Designing a nanobody against a Chamaesiphon toxin-antitoxin protein

The target is the cytotoxic translational repressor of a toxin-antitoxin stability system from Chamaesiphon.

Target sequence: MQDRIPPIKIYESTSYKKELRKLNKRYRSIERDIKPLIEQLEAGETPGDRIVGNEYPVYKVRVPNSDTRKGKSSGYRVIYYMITLEAVLLTTIYAKSDRGNISNKEVEDIIGEYELEIDDLRENLSERETETIGTDSENIDTLS

Starting nanobody, numbered sequentially along its chain: EVQLVESGGGLVQAGGSLRLSCVASGIDLRRYIIAWYRQPPGNERDWVATILGDNIDYADSVKGRFTVSRDNAKNTLYLQMNSLEPEDTATYYCWDRFHKIWGQGTLVTVSS

The two are predicted to dock like this:
């Protein structure tokens, strides 16, 4: 049991939710296929390959598609972004059969669209950090 | 309150080296996306490098010449700049992406 490691929070962008819903109509096992990735992320692992040359710590990971037998390299690609060390944004997902790759610009655009919702995430994560730090702060020894 | 303070800038000859520091208070640098940016005179800020935890990435223009490191005990981020060129002349800033906090900047001038 690792009580010292903060829980990893996994968030889904609007783009990720939309694309997942489209893929789920064609591939009924998709959530089962993604589950091992979610478990790795919750454990603090960063599977897949970092997309280099990007000012954001963004990864691309290959996920098998158990609903198809087409080619060994087919399947899904999941893009995820480390907002902090303890907060992960599932940025988008696509089937390799639908498109070959995703550009750094597209990824940055999706992250930028999510920026409008980031204030809530920042506030929630900062509350966790403030609660950890603030016991000795000059705010107060008594009741705050 | 999160604060970032850069230091270590100065005048250096082309081909030389310089190490910049970014001292943080109010946060644990390991947990947040921290980036180095630079602003050449009369130009916009350009991304230089990003670190989160142990993951570091660099802009193509500095890759192989610049190295980011962190001293966790001092809560300080470093930018080691080698093989400096006049085009590296800029004010260098560190930036906390999550909190949207910039440091005040430190000027690096590379003479030919």
């Amino acid at each position: 049991m690792q009580d010292r490691i903060p829980p990893i929070k996994i968030y889904e962008s609007t783009s990720y939710k939309k694309e997942l819903r489209k893929l789920n109509k064609r591939y009924r096992s998709i959530e089962r296929d993604i589950k091992p990735l979610i478990e790795q992320l919750e454990a603090g692992e960063t599977p897949g390959d970092r997309i280099v040359g990007n000012e954001y710590p963004v990864y691309k990971v290959r996920v098998p598609n158990s609903d198809t037998r087409k080619g060994k390299s087919s399947g899904y690609r999941v893009i995820y972004y480390m907002i902090t060390l303890e907060a992960v944004l599932l940025t988008t997902i696509y089937a390799k059969s639908d498109r070959g790759n995703i550009s750094n610009k597209e990824v940055e655009d999706i992250i930028g669209e999510y920026e409008l919702e980031i204030d809530d995430l920042r506030e929630n994560l900062s509350e966790r950090e403030t609660e950890t730090i603030g016991t000795d702060s000059e705010n107060i020894d008594t009741l705050s | 309150e999160v604060q970032l303070v850069e230091s270590g800038g100065g005048l250096v000859q082309a081909g030389g080296s310089l190490r910049l520091s970014c001292v943080a208070s109010g946060i644990d640098l390991r947990r947040y996306i921290i980036a180095w940016y630079r602003q050449p005179p009369g130009n916009e800020r350009d991304w230089v490098a990003t670190i989160l935890g142990d993951n570091i990435d660099y802009a193509d223009s500095v890759k192989g010449r610049f190295t980011v490191s962190r001293d966790n005990a001092k809560n300080t981020l470093y930018l080691q700049m080698n093989s400096l060129e006049p085009e590296d002349t800029a004010t260098y800033y560190c930036w906390d992406r999550f909190h949207k906090i910039w440091g005040q900047g430190t000027l690096v001038t590379v003479s030919s």

Every structure and binding outcome described here is computed, not measured.

We begin with binder Arg31, which forms a salt bridge with target Glu86 and a backbone hydrogen bond with target Leu85, and binder Ile56, which grazes target Arg50. Is binding preserved in the Arg31Gly+Ile56Thr mutant? No, predicted binding is greatly reduced, and no reliable pose emerges. Glycine removes the charge and may loosen the first binding loop, CDR1, though either replacement could be responsible.

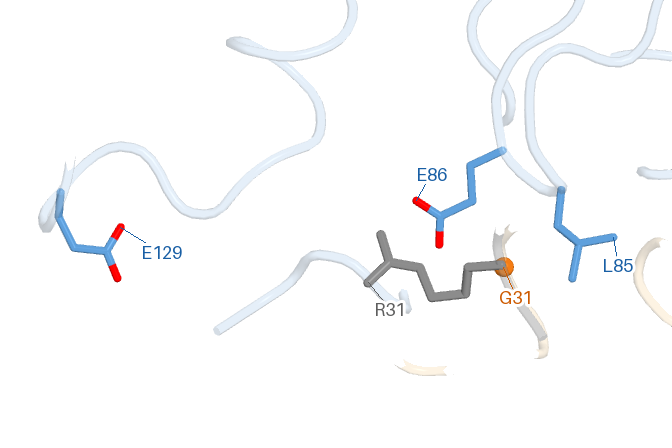
Arg31Gly is shown near target Leu85 and Glu86, with the old side chain gray, the new one orange and target residues blue. Throughout, dashed lines are the polar contacts of just the one model drawn; the discussion ignores those that don't recur across predictions.

Back in the starting design, Asn55 hydrogen-bonds to target Arg50 and Tyr59. Does Arg31Asn+Asn55Thr, which also alters Glu86's partner, raise binding? It doesn't; predicted binding is about flat, and the start remains the incumbent, our best design so far. Asn31 keeps the backbone bond, and Thr55 rests against target Arg50. The salt bridge seems dispensable here, unless threonine compensates for its loss.

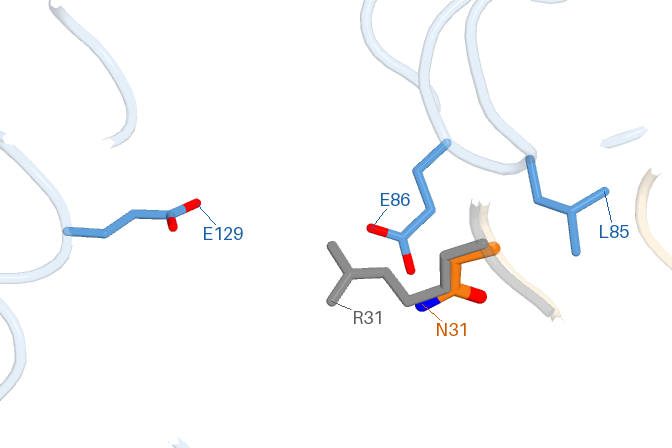
Arg31Asn is shown with target Leu85 and Glu86.

Binder Lys100 pairs with target Glu115. Would you expect Asn55Ile+Lys100His, replacing both it and the hydrogen-bonding asparagine, to destabilise the complex? No, the complex is predicted to be stabilised, and both replacements are kept. Ile55 lies against target Arg50, while His100 hydrogen-bonds to target Asp119. Arginine's hydrocarbon stem may suit a nonpolar neighbour, but we cannot separate the two contributions.

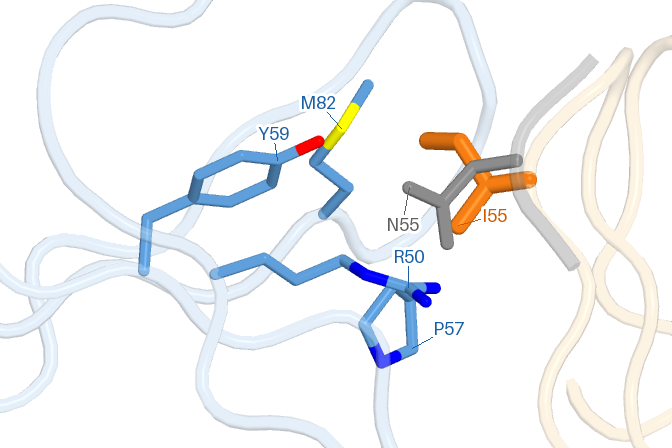
Asn55Ile is shown among target Arg50, Tyr59 and Met82.

Binder Arg30 only brushes target Leu85, and binder Tyr58 has no lasting target contact. Is binding preserved in Arg30Tyr+Tyr58Asn? It is predicted to be preserved and improved, so this mutant becomes the incumbent. Tyr30 packs against target Leu85, and binder Phe98 gains contacts with target Leu121 and Leu125. Covering leucine with an aromatic ring plausibly helps, although Asn58 could contribute indirectly.

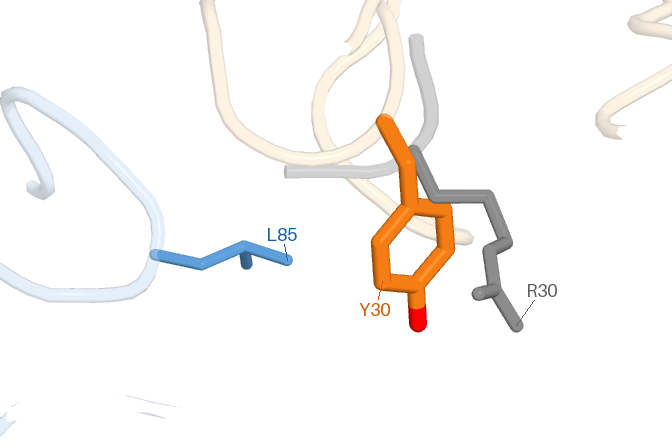
Arg30Tyr is shown beside target Leu85.

The incumbent's Ile27 makes no consistent target contact, while its Arg31 both leans on and pairs with target Glu86. Does Ile27Glu+Arg31Asp raise binding? It doesn't; it sharply lowers predicted binding. Asp31 retains the backbone bond, but the pose shifts and binder Phe98 loses target Leu121 and Leu125. Repulsion between Asp31 and target Glu86 is a likely factor, and Glu27, still without a target partner, might disturb its own loop.

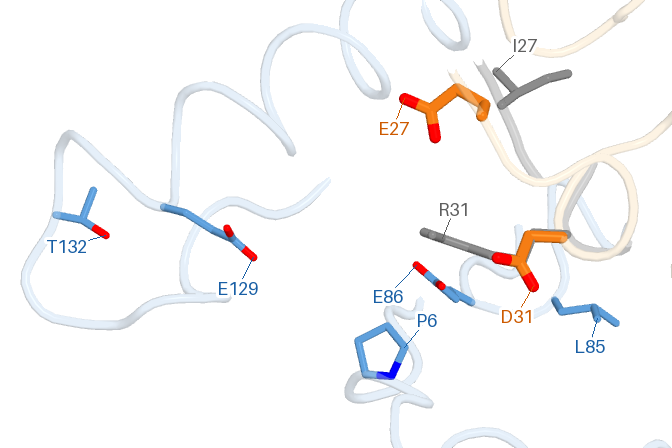
Ile27Glu+Arg31Asp is shown with target Leu85, Glu86 and Glu129.

Binder Thr50 hydrogen-bonds to the backbone of target Glu55, and binder Phe98 nestles among target Ile83, Thr84, Leu121, Arg122 and Leu125. Would you expect Thr50Asn+Phe98Glu to destabilise the complex? Yes, severe destabilisation is predicted, with no dependable pose. A carboxylate probably fares poorly on that largely nonpolar patch, and asparagine may not reproduce threonine's bond.

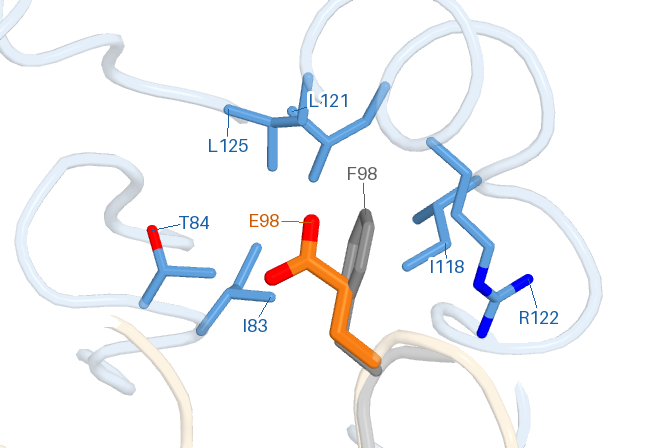
Phe98Glu is laid onto the earlier design's pose near target Ile83, Thr84, Leu121 and Leu125.

Binder Gly53 scarcely reaches target Leu85. Is binding preserved in Arg31Asn+Gly53Ser, which again removes the salt bridge to target Glu86? No, it is much reduced in the prediction. Ser53 presses on target Leu85 and the pose shifts, costing binder Arg97 its bond to target Tyr81 and binder Phe98 some contacts. Since Asn31 is tolerated earlier, suspicion falls on crowding by serine, though the backgrounds differ.

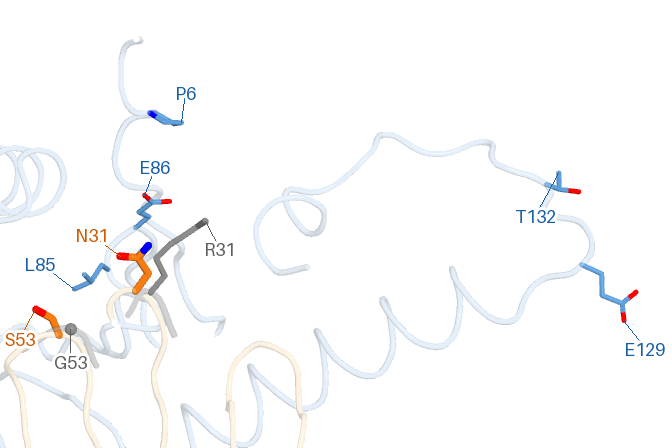
Arg31Asn+Gly53Ser is shown with target Leu85 and Glu86.

In the incumbent, Arg31 still pairs with target Glu86, while His100 now touches and hydrogen-bonds to target Arg122. Does Arg31Tyr+His100Lys raise binding? It does in the prediction, and both replacements carry forward. Tyr31 keeps the backbone bond and lies across target Leu85 and Glu86, while the restored Lys100 forms a salt bridge with target Asp119. Together these apparently outweigh the loss of binder Ile33's contact with target Ile83 and of binder Phe98's contacts with target Leu121 and Arg122.

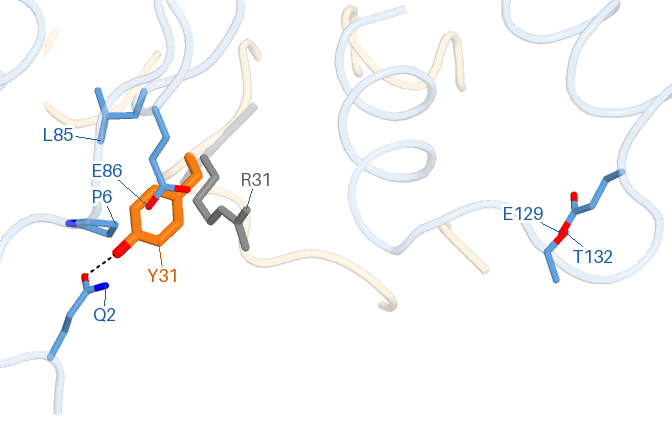
Arg31Tyr is shown near target Pro6, Leu85 and Glu86.

The new incumbent sets Ile55 against target Arg50 and Met82, and Phe98 against target Ile83 and Thr84. Would you expect Ile55Leu+Phe98Tyr to destabilise the complex? Yes, the modelled complex is less stable. Tyr98 keeps its packing and adds a hydrogen bond to target Arg122, but Leu55 only skims target Arg50 and Tyr59. Looser packing at position 55, or the cost of stripping water from the new hydroxyl, could explain the decline.

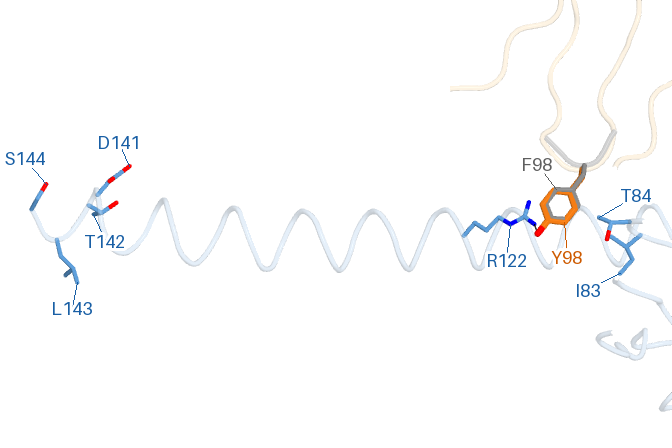
Phe98Tyr is shown with target Ile83, Thr84 and Arg122.

Binder Leu52 fits among target Pro57, Met82, Thr84 and Leu85. Is binding preserved in Leu52Val+Phe98Ile, which also replaces the ring over target Ile83 and Thr84? No, computed binding falls steeply. Val52 holds only target Pro57 and Leu85, while Ile98 meets target Ile83, Ile118 and Arg122. Neither now covers target Thr84, suggesting that shape matters as well as hydrophobicity.

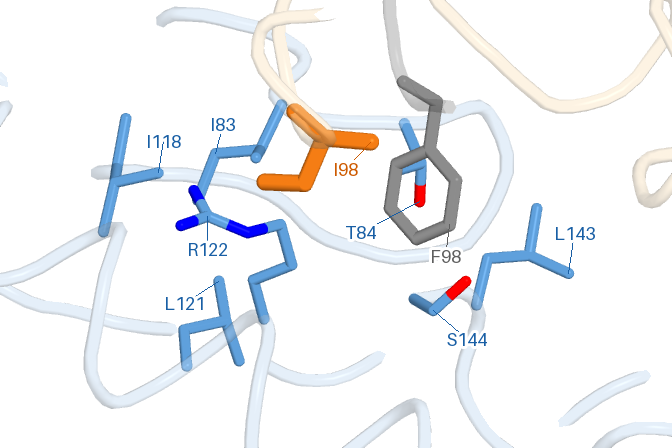
Phe98Ile is shown among target Ile83, Thr84, Ile118 and Arg122.

Binder Arg97 hydrogen-bonds to target Tyr56 and Tyr81 and pairs with target Glu115. Does Leu52Tyr+Arg97Ser, changing it along with that same leucine, raise binding? It doesn't; predicted binding is far lower. In a shifted pose, Tyr52 engages target Pro57 and Tyr59, and Ser97 makes only glancing contacts. Losing arginine's polar network and leucine's hold on target Met82, Thr84 and Leu85 may both be costly.

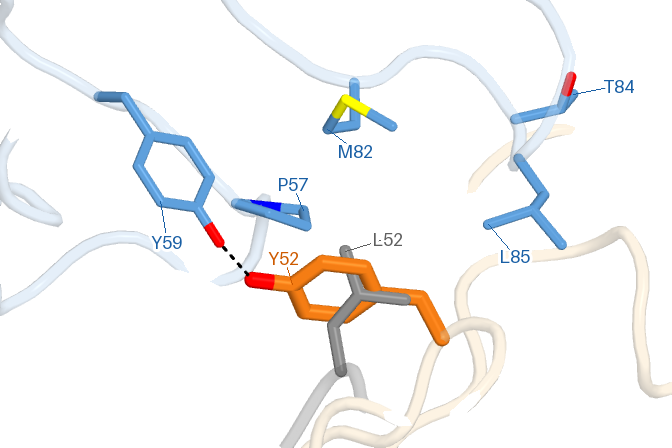
Leu52Tyr is shown with target Pro57, Tyr59 and Met82.

Binder Tyr31 covers target Leu85 and Glu86, and binder Leu52 also touches Leu85. Would you expect Tyr31Leu+Leu52Arg to destabilise the complex? Yes, a large loss of stability is predicted. Without a trustworthy pose we have no contacts to read, but a long, charged arginine seems ill suited to leucine's mostly nonpolar site.

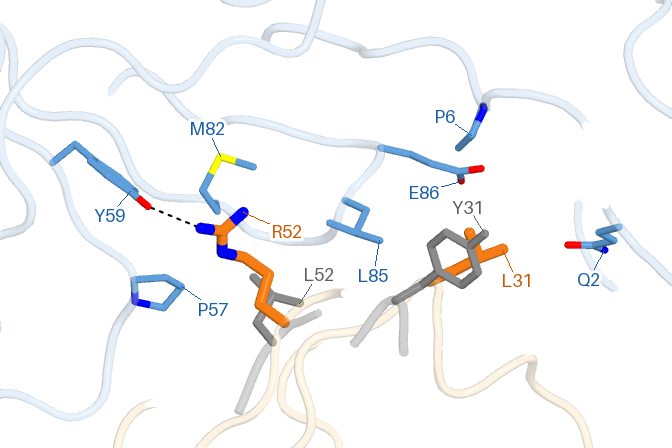
Tyr31Leu+Leu52Arg is shown with target Pro57, Met82, Leu85 and Glu86.

Binder Tyr32 and Leu52 both rest on target Thr84. Is binding preserved in Tyr32Leu+Leu52Gly? No, it is predicted to be far weaker. The nanobody adopts a different pose, with Leu32 grazing target Gly44 and Thr46, and Gly52 hardly reaching target Met82 and Leu85. Removing so much bulk probably takes away packing that positions the binder.

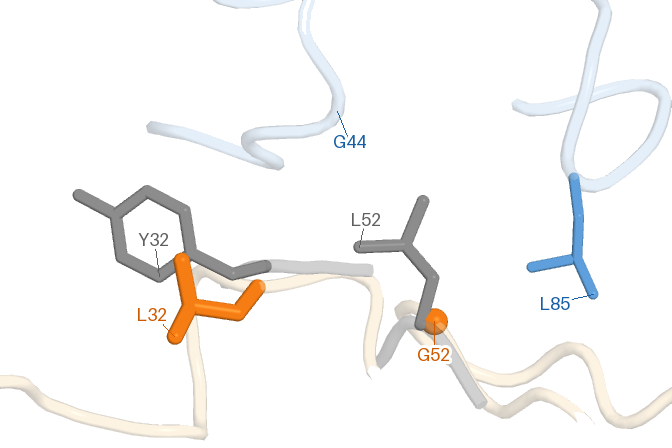
Tyr32Leu+Leu52Gly is shown near target Gly44 and Leu85, with the old binder laid onto the new pose.

Take the incumbent's same two neighbours of target Thr84. Does Tyr32Met+Leu52Phe raise binding? It doesn't; it greatly lowers computed binding and leaves the pose uncertain. Phenylalanine may be too bulky for leucine's place, and flexible methionine may substitute poorly for a ring.

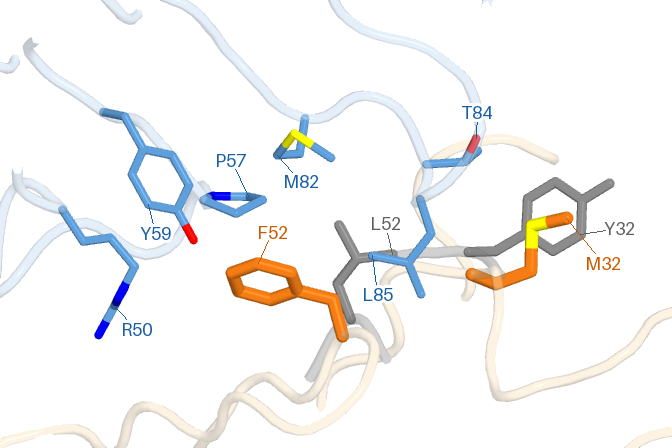
Tyr32Met+Leu52Phe is shown with target Pro57, Met82, Thr84 and Leu85.

Binder Leu52 and Phe98 together cover the target stretch from Met82 to Leu85. Would you expect Leu52Tyr+Phe98Val to destabilise the complex? Yes, the prediction is much worse, and no convincing pose appears. Crowding at position 52 and a gap at 98 are plausible causes, though neither is tested alone.

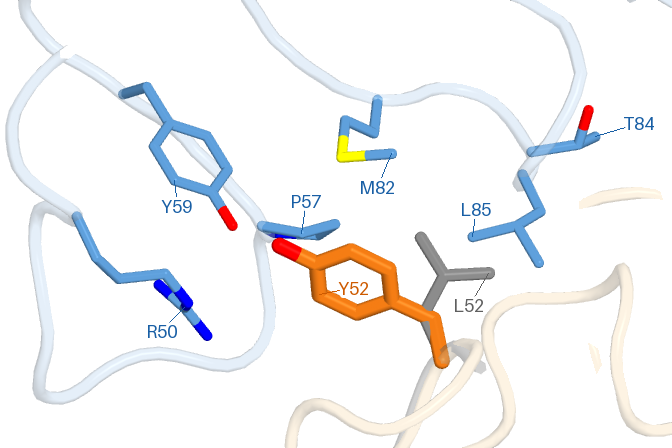
Leu52Tyr is laid onto the earlier design's pose among target Pro57, Tyr59, Met82 and Leu85.

The best design overall is therefore Arg30Tyr+Arg31Tyr+Asn55Ile+Tyr58Asn, with position 100 back at its original lysine. It is predicted to bind far better than the start, through a confidently modelled interface.

Final sequence: EVQLVESGGGLVQAGGSLRLSCVASGIDLYYYIIAWYRQPPGNERDWVATILGDIIDNADSVKGRFTVSRDNAKNTLYLQMNSLEPEDTATYYCWDRFHKIWGQGTLVTVSS

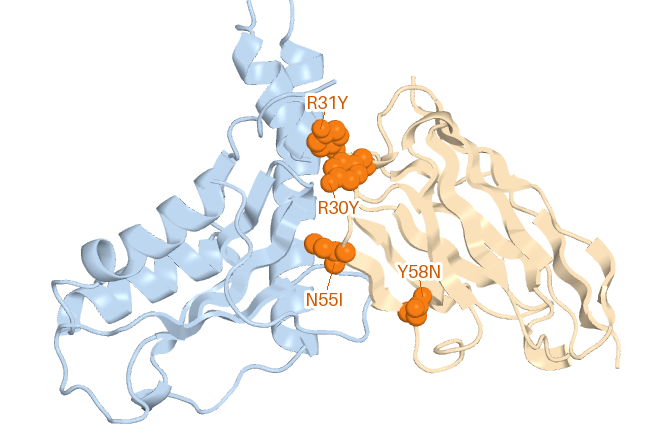
The final complex is shown with the target pale blue, the binder pale orange and side chains that differ from the start as orange spheres.

So what does this target want? The predictions favor closely fitted packing along target Met82 to Glu86, supplied by the binder's tyrosines at 30, 31 and 32, leucine at 52, isoleucine at 55 and phenylalanine at 98. A backbone hydrogen bond joins binder position 31 to target Leu85. Binder Ile33 extends the packing to target Pro57 and Tyr81, and binder Trp47 covers target Gly53 to Glu55.

Around this, the favored design keeps its polar partners. Binder Tyr37 and Thr50 hydrogen-bond to target Glu55, while binder Asp57, Arg97 and Lys100 pair with target Arg50, Glu115 and Asp119, respectively.

The predictions disfavor resizing or charging binder Leu52, replacing the rings at 32 and 98, shortening Arg97, putting glycine or an acid at 31, and probably enlarging binder Gly53. Because every mutant carries paired replacements, each warning is an inference, with the most repeated support for keeping Leu52 and Phe98.